User: The target is holo-[acyl-carrier-protein] synthase from Nocardiaceae: MTVRRGNVATPRIGCDVVTVADVARSIDLFGDRYLRRIFTPHELSVCTGAARTQRLAARFAAKEAVMKVLRPRDEAIPWRSIEIRREPWGGCSVQLDGNAAARASDEQLTDFQVSLSHEPEYALATVAATRTAVTEREQA
The starting design is a 72-residue minibinder: MKKTKAQKHREYYKNFGKYQLKAQRMVEEFKKINSDPEKIELVAERAFELNMNPDVSFEEAIEEVDEFIKNL

Backbone model:
Amino acid sequence: MTVRRGNVATPRIGCDVVTVADVARSIDLFGDRYLRRIFTPHELSVCTGAARTQRLAARFAAKEAVMKVLRPRDEAIPWRSIEIRREPWGGCSVQLDGNAAARASDEQLTDFQVSLSHEPEYALATVAATRTAVTEREQA
Amino acid sequence: MKKTKAQKHREYYKNFGKYQLKAQRMVEEFKKINSDPEKIELVAERAFELNMNPDVSFEEAIEEVDEFIKNL
């Protein structure tokens, strides 16, 4: 019987729900300092109109969901190092840089996917990524 | 005795919502006892900076904001 190492791809999933009013309150009380601490210029540019706060809350939920997938330990991961981009087809994608990208690499995480939803009261995000890990398998 | 940097970071990212809500509460509670818009803005700035800093524990932020208000 021979033991061999192989790669196994498994999903890692994060999910988060954000109260839109909590985001609205932070914007009211803290203004631009809140917006620029949490969101990238791209995110601010695409979250507009009557549903602006809902769209921001959804992206914040997405950043929190990404953080659950990254499972940071002792490093600072700025919220802006996780960017939720709007794509031409109408959905969103995840772009990581800096410490977020480094953590994803350390955890062997690739192929991040995100889906957002929002209503006037709540915003929701689900994030999935592929984790590749070395396993031991019996060879027949 | 004191939380390590790593412990502070883990708590911050695990529970960011409570830090956001605490910052909001600090400002709202101050507004109940002081209506000076310039002082309210100073408290908002300080509360935000302390609560949105992963190097500052939940408890440290309370202490620092309380001290800041005493010296207003």
How does it sit?

Model: All structures and binding effects here are computed, not measured. The binder's first helix runs from the target loop around A76, past W79, to the target helix bearing S26, L29 and F30. Its second helix faces target F30, R33, Y34 and R37. Mutated positions are always the binder's, and each mutant is compared with the template, the best design so far.

User: Binder F16 rests on target F60 and W79, and E41 pairs with target R33. Do F to Y at position 16 and E to D at 41 strengthen binding?

Model: No, predicted binding gets weaker. D41 keeps its salt bridge, while Y16 leaves target F60 and lies against E64, M67 and W79. Losing that aromatic partner may matter, but neither mutation is isolated.

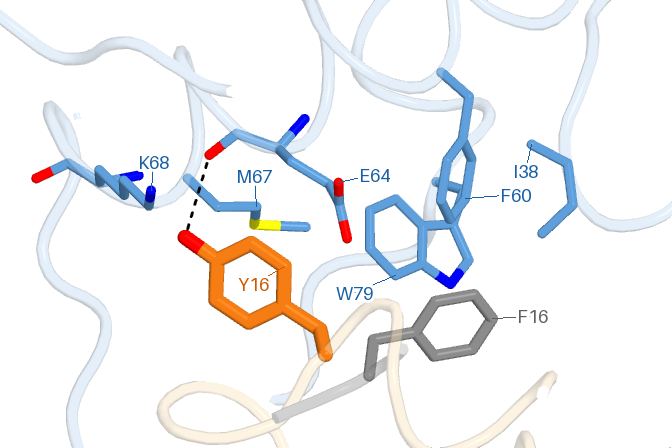
F to Y at position 16 near target F60, E64, M67 and W79, with the old side chain gray, the new one orange and target residues blue. In every panel, a dashed line is a polar contact in that particular model; only those that persist from model to model count as bonds in the text.

User: Consider Y to A at 12, E to N at 41 and E to I at 49. Y12 grazes target W79, and the glutamates pair with R33 and R37. Does binding rise, fall or hold?

Model: It is predicted to fall sharply, with no reliable placement of the binder. Removing both acids that face these arginines is a plausible cause.

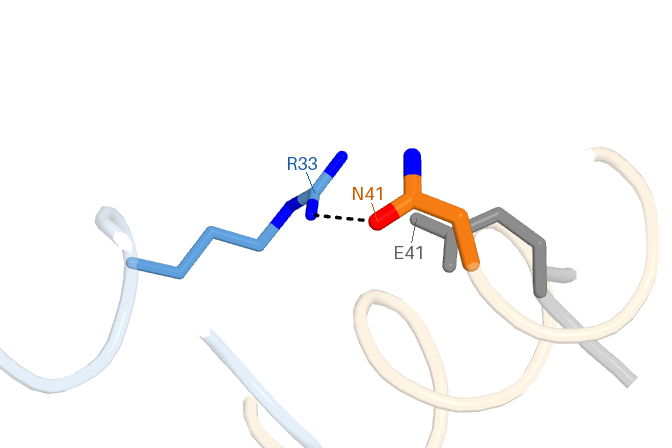
E to N at position 41 beside target R33.

User: What are A to L at 6, R to G at 10 and Y to H at 13 likely to do? A6 and R10 skim the target loop. Y13 contacts target M67, P72, A76, I77 and W79, hydrogen bonding to the I77 backbone.

Model: Diminish predicted binding. L6 reaches target D74, G10 hardly engages, and binder E45 meets R33. H13 loses W79 and bonds to the E75 backbone instead, suggesting that the smaller ring fills this site less well.

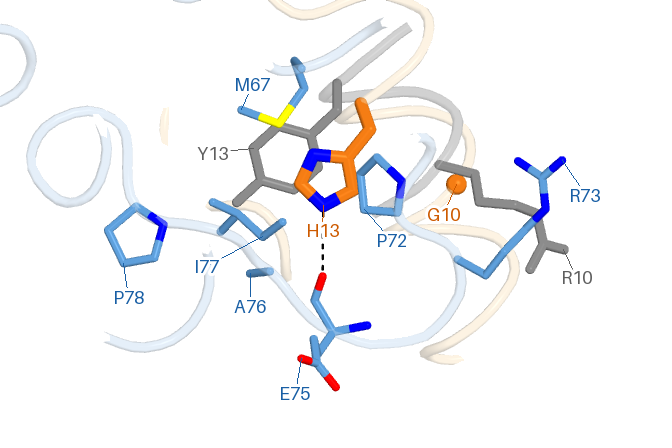
Y to H at position 13 and R to G at 10, with target M67, R73, E75 and I77.

User: Q24 hydrogen bonds to target R25, S26 and the D22 backbone, and touches L29; R10 brushes R73. Do R to Y at 10 and Q to S at 24 make a better or worse binder?

Model: A much worse one, by prediction. Y10 finds no lasting partner, and S24 only leans on target R25, although binder M52 gains I38. Serine is probably too short for glutamine's hydrogen bonds.

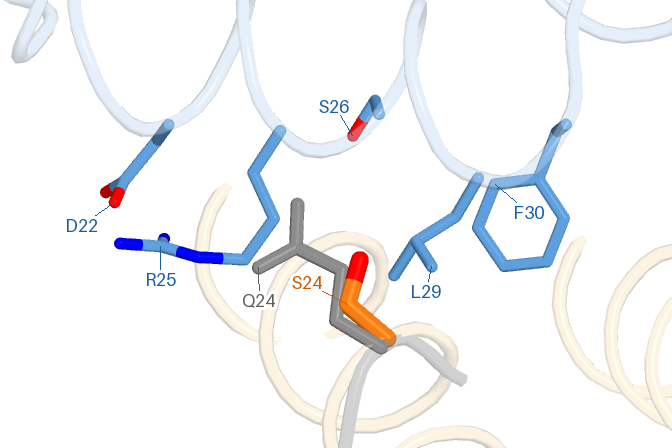
Q to S at position 24 among target D22, R25, S26 and L29.

User: Would A to G at 6, Q to E at 20 and K to R at 31 strengthen the grip? Q20 hydrogen bonds to target S26 and Y34; A6 and K31 make only glancing contact.

Model: No, the predicted grip weakens greatly. E20 loses the bond to target Y34, G6 and R31 stay marginal, and binder R10 and E45 gain D74 and R33. These contacts hardly explain so large a drop, though glycine may loosen the helix.

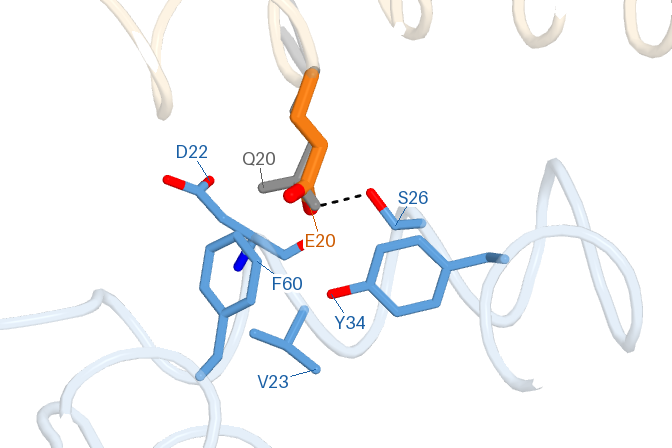
Q to E at position 20 near target D22, S26 and Y34.

User: Is binding worse or better with Q to E at 20, L to R at 21 and E to L at 28? Q20 has those same partners, L21 skims target D22 and R25, and E28 lies against L29.

Model: Better, as modelled, and this becomes the template. E20 bonds to both target S26 and Y34, R21 forms a salt bridge with D22, and L28 gives L29 a hydrophobic partner. Since E20 also appears in the previous mutant, the other two mutations are likelier sources of the gain.

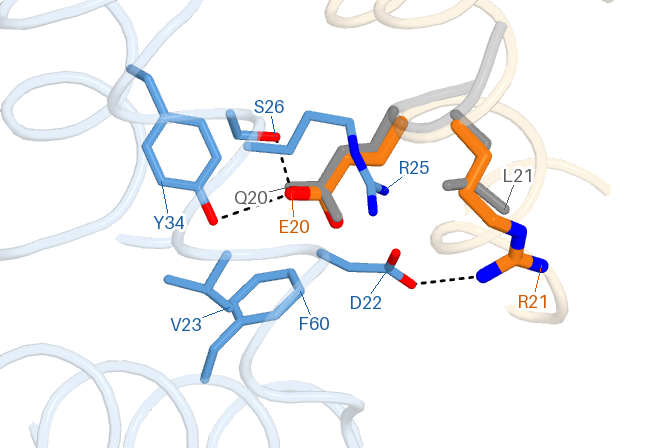
Q to E at position 20 and L to R at 21, with target D22, R25, S26 and Y34.

User: Do A to I at 6, Y to F at 13 and E to R at 49 strengthen binding? A6 skims the target loop, Y13 bonds to the I77 backbone, and E49 pairs with R37.

Model: No, predicted binding is far weaker, and the pose is uncertain. F13 lacks the hydrogen-bonding hydroxyl, and R49 would face target R37 with a like charge. Either could be responsible.

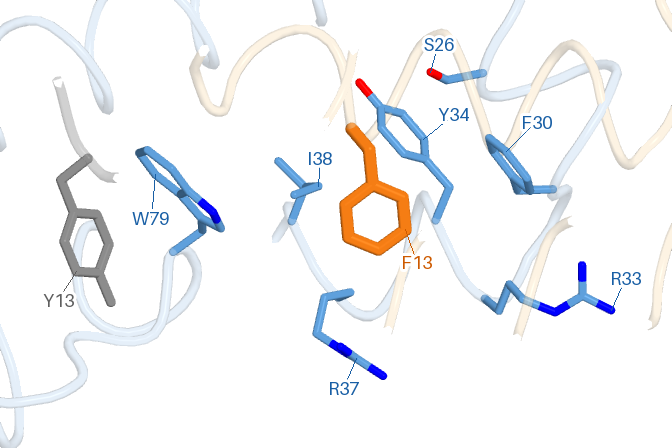
Y to F at position 13, overlaid on the template's pose, with target residues including F30, R37 and W79.

User: Consider H to R at 9 and E to D at 45. H9 touches target A76 and bonds to the D74 and E75 backbone, while E45 grazes R33. Does binding rise, fall or hold?

Model: It rises in the prediction, so both mutations join the template. R9 keeps the bond to target D74 and lies along E75 and A76. D45 forms a salt bridge with R33, and binder M52 regains a backbone bond to R37. The new bridge may help, as may a positive charge near the loop's acids.

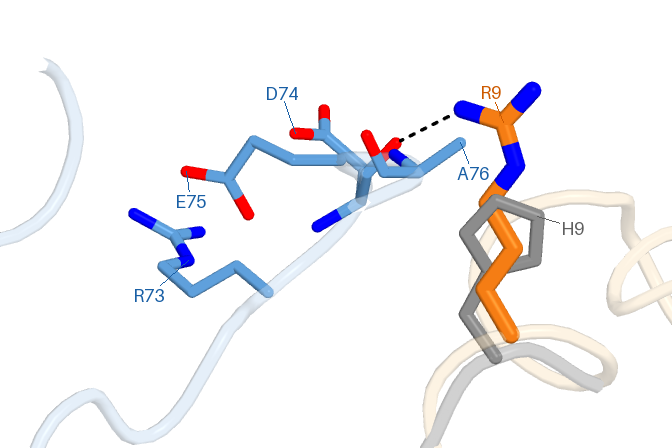
H to R at position 9 beside target D74, E75 and A76.

User: What should G to P at 17, Q to N at 24 and K to E at 32 do? G17 brushes target E64, Q24 bonds to S26 and the D22 backbone, and K32 has no regular partner.

Model: Likely diminish binding, the prediction says. N24 keeps target R25, L29 and S26 but loses D22, again suggesting that length matters. P17 and E32 add no contacts, and proline may distort the helix.

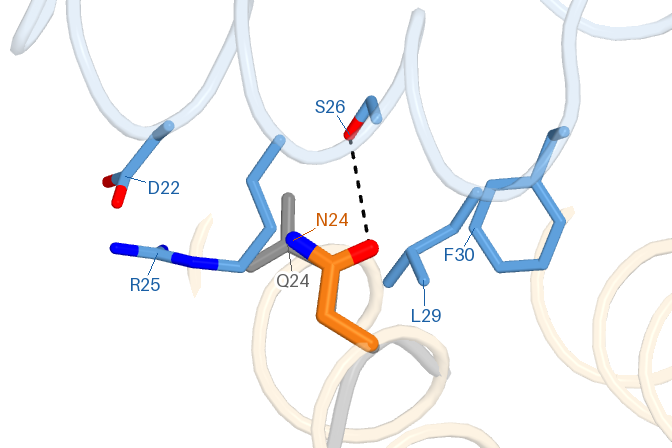
Q to N at position 24 among target D22, R25, S26 and L29.

User: A6 now touches target D74, R10 bonds to the R73 backbone, and Y13 sits among M67, I77 and W79. Do A to P at 6, R to E at 10 and Y to K at 13 make a better or worse binder?

Model: A far worse one computationally, with no dependable pose. Lysine probably cannot replace the ring in this largely hydrophobic site, though proline or the charge reversal could also hurt.

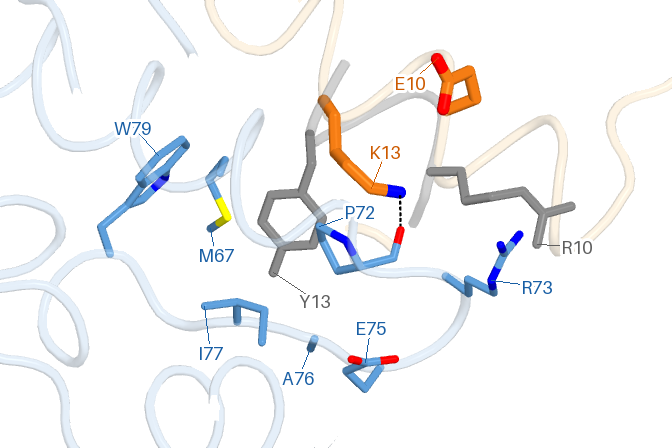
Y to K at position 13 and R to E at 10, with target M67, R73, I77 and W79.

User: Would A to D at 6, Y to K at 12 and F to V at 48 strengthen the grip? A6 meets target D74, Y12 grazes W79, and F48 nestles among F30, R33, Y34 and R37.

Model: No, the expected grip is much weaker, and placement is unreliable. Valine would likely underfill the F48 site, and D6 would put an acid beside target D74.

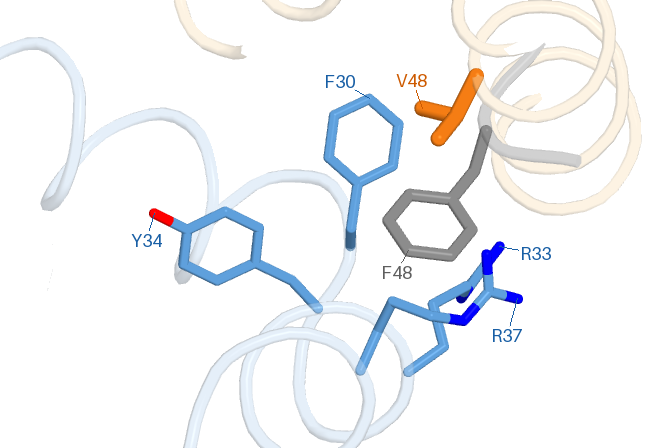
F to V at position 48, overlaid on the template's pose, with target F30, R33, Y34 and R37.

User: Is binding worse or better with F to Y at 16, L to A at 50 and M to Y at 52? F16 rests on target F60 and W79, L50 has no lasting contact, and M52 bonds through its backbone to R37.

Model: Better, by prediction, making this the template. Y52 keeps that bond, hydrogen bonds to target S26 and lies against F30 and Y34, plausibly driving the gain. Y16 retains F60 and W79 this time, and A50 stays uninvolved. Binder Y12 settles onto W79, Y13 loses P72, and E20 gives up Y34 and approaches the like-charged D22.

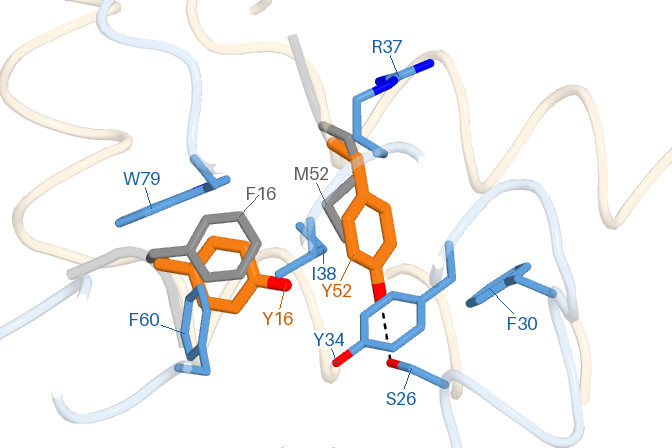
F to Y at position 16 and M to Y at 52, with target S26, F30, Y34, F60 and W79.

User: R21 and D45 pair with target D22 and R33, and L28 touches L29. Do R to L at 21, L to E at 28 and D to E at 45 strengthen binding?

Model: No, these reversions greatly weaken predicted binding. Both salt bridges disappear, and binder E20 leaves target D22. E28 pairs with R25 and binder V27 reaches L29, but apparently neither compensates.

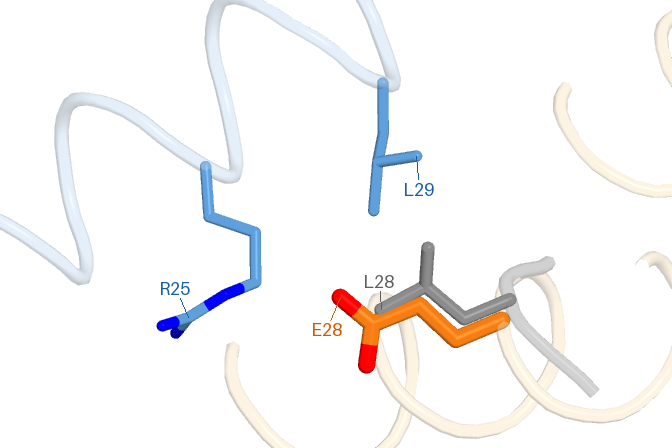
L to E at position 28 near target R25 and L29.

User: Consider K to H at 31, F to W at 48 and P to I at 54. K31 and P54 skim target L29 and A76, and F48 occupies its site by F30. Does binding rise, fall or hold?

Model: It falls steeply in the model, leaving the pose unresolved. Tryptophan may be too bulky there, though losing proline could also reshape the binder's loop.

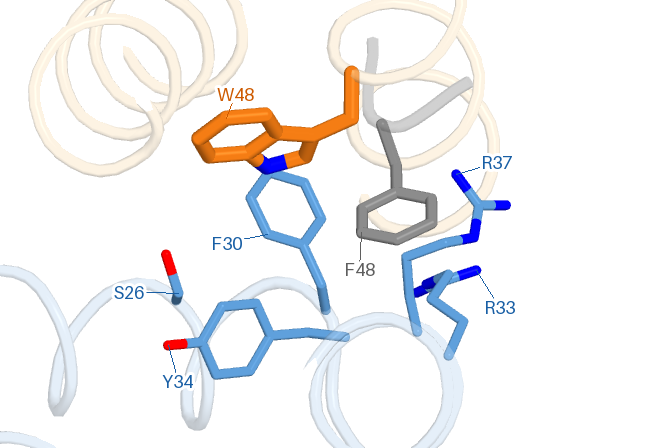
F to W at position 48, overlaid on the template's pose, with target F30, R33, Y34 and R37.

User: What are E to N at 20, K to E at 31 and F to Y at 48 likely to do? E20 bonds to target S26, K31 brushes L29, and F48 contacts F30 and Y34.

Model: Greatly diminish predicted binding, with no trustworthy pose. Even an added hydroxyl may fit poorly at 48, but N20 might also fall short of target S26.

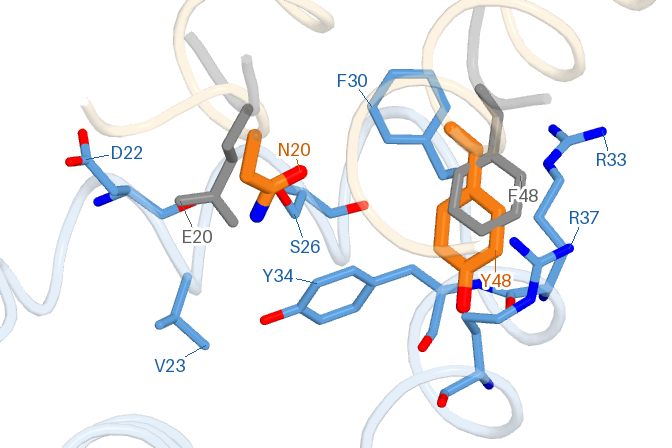
F to Y at position 48 and E to N at 20, overlaid on the template's pose, with target S26, F30 and Y34.

User: Y12 now hydrogen bonds to target W79, while A23 and F48 both touch F30. Do Y to L at 12, A to M at 23 and F to D at 48 make a better or worse binder?

Model: A much worse one, as computed, without a credible pose. D48 would swap a ring for a charge against the target's aromatics, M23 may crowd F30, and L12 cannot make tyrosine's hydrogen bond.

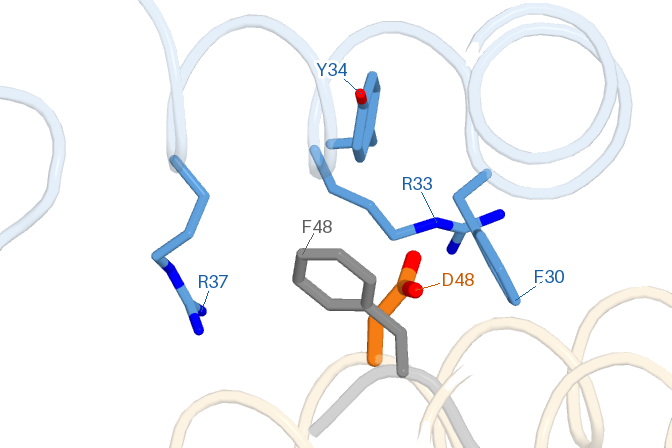
F to D at position 48, overlaid on the template's pose, with target F30, R33, Y34 and R37.

User: Which design is best overall, and what does this target want?

Model: The best carries R9, Y16, E20, R21, L28, D45, A50 and Y52: MKKTKAQKRREYYKNYGKYERKAQRMVLEFKKINSDPEKIELVADRAFEANYNPDVSFEEAIEEVDEFIKNL
Its predicted binding is far better than the starting design's, and its modelled interface is confident.

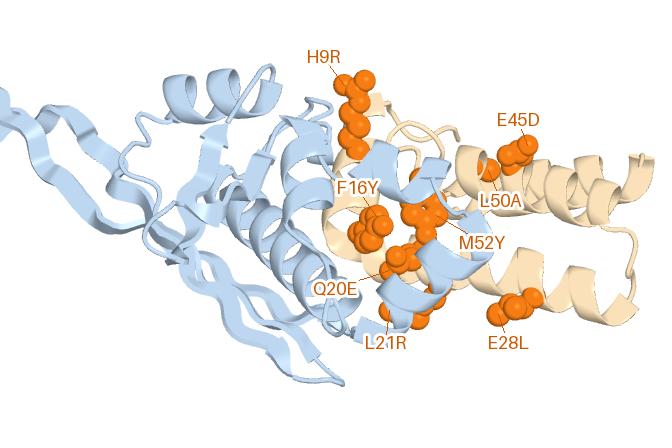
The final complex, with the target pale blue, the binder pale orange and side chains that differ from the start as orange spheres.

The predictions favor aromatic rings at two sites: binder Y12, Y13 and Y16 around target W79, and F48 and Y52 against target F30 and Y34. Small A23 and A44, plus V27, also meet F30, and L28 covers L29.

Around these they favor complementary polar groups: acids at binder 41, 45 and 49 for target R33 and R37, arginine at 21 for D22, arginines at 9 and 10 for the loop backbone, and full-length Q24 for D22, R25 and S26.

They disfavor replacing Y13 or F48, shortening Q24, removing those salt bridges, and introducing proline or glycine into the first helix. Because every mutant combines mutations, each preference remains an inference.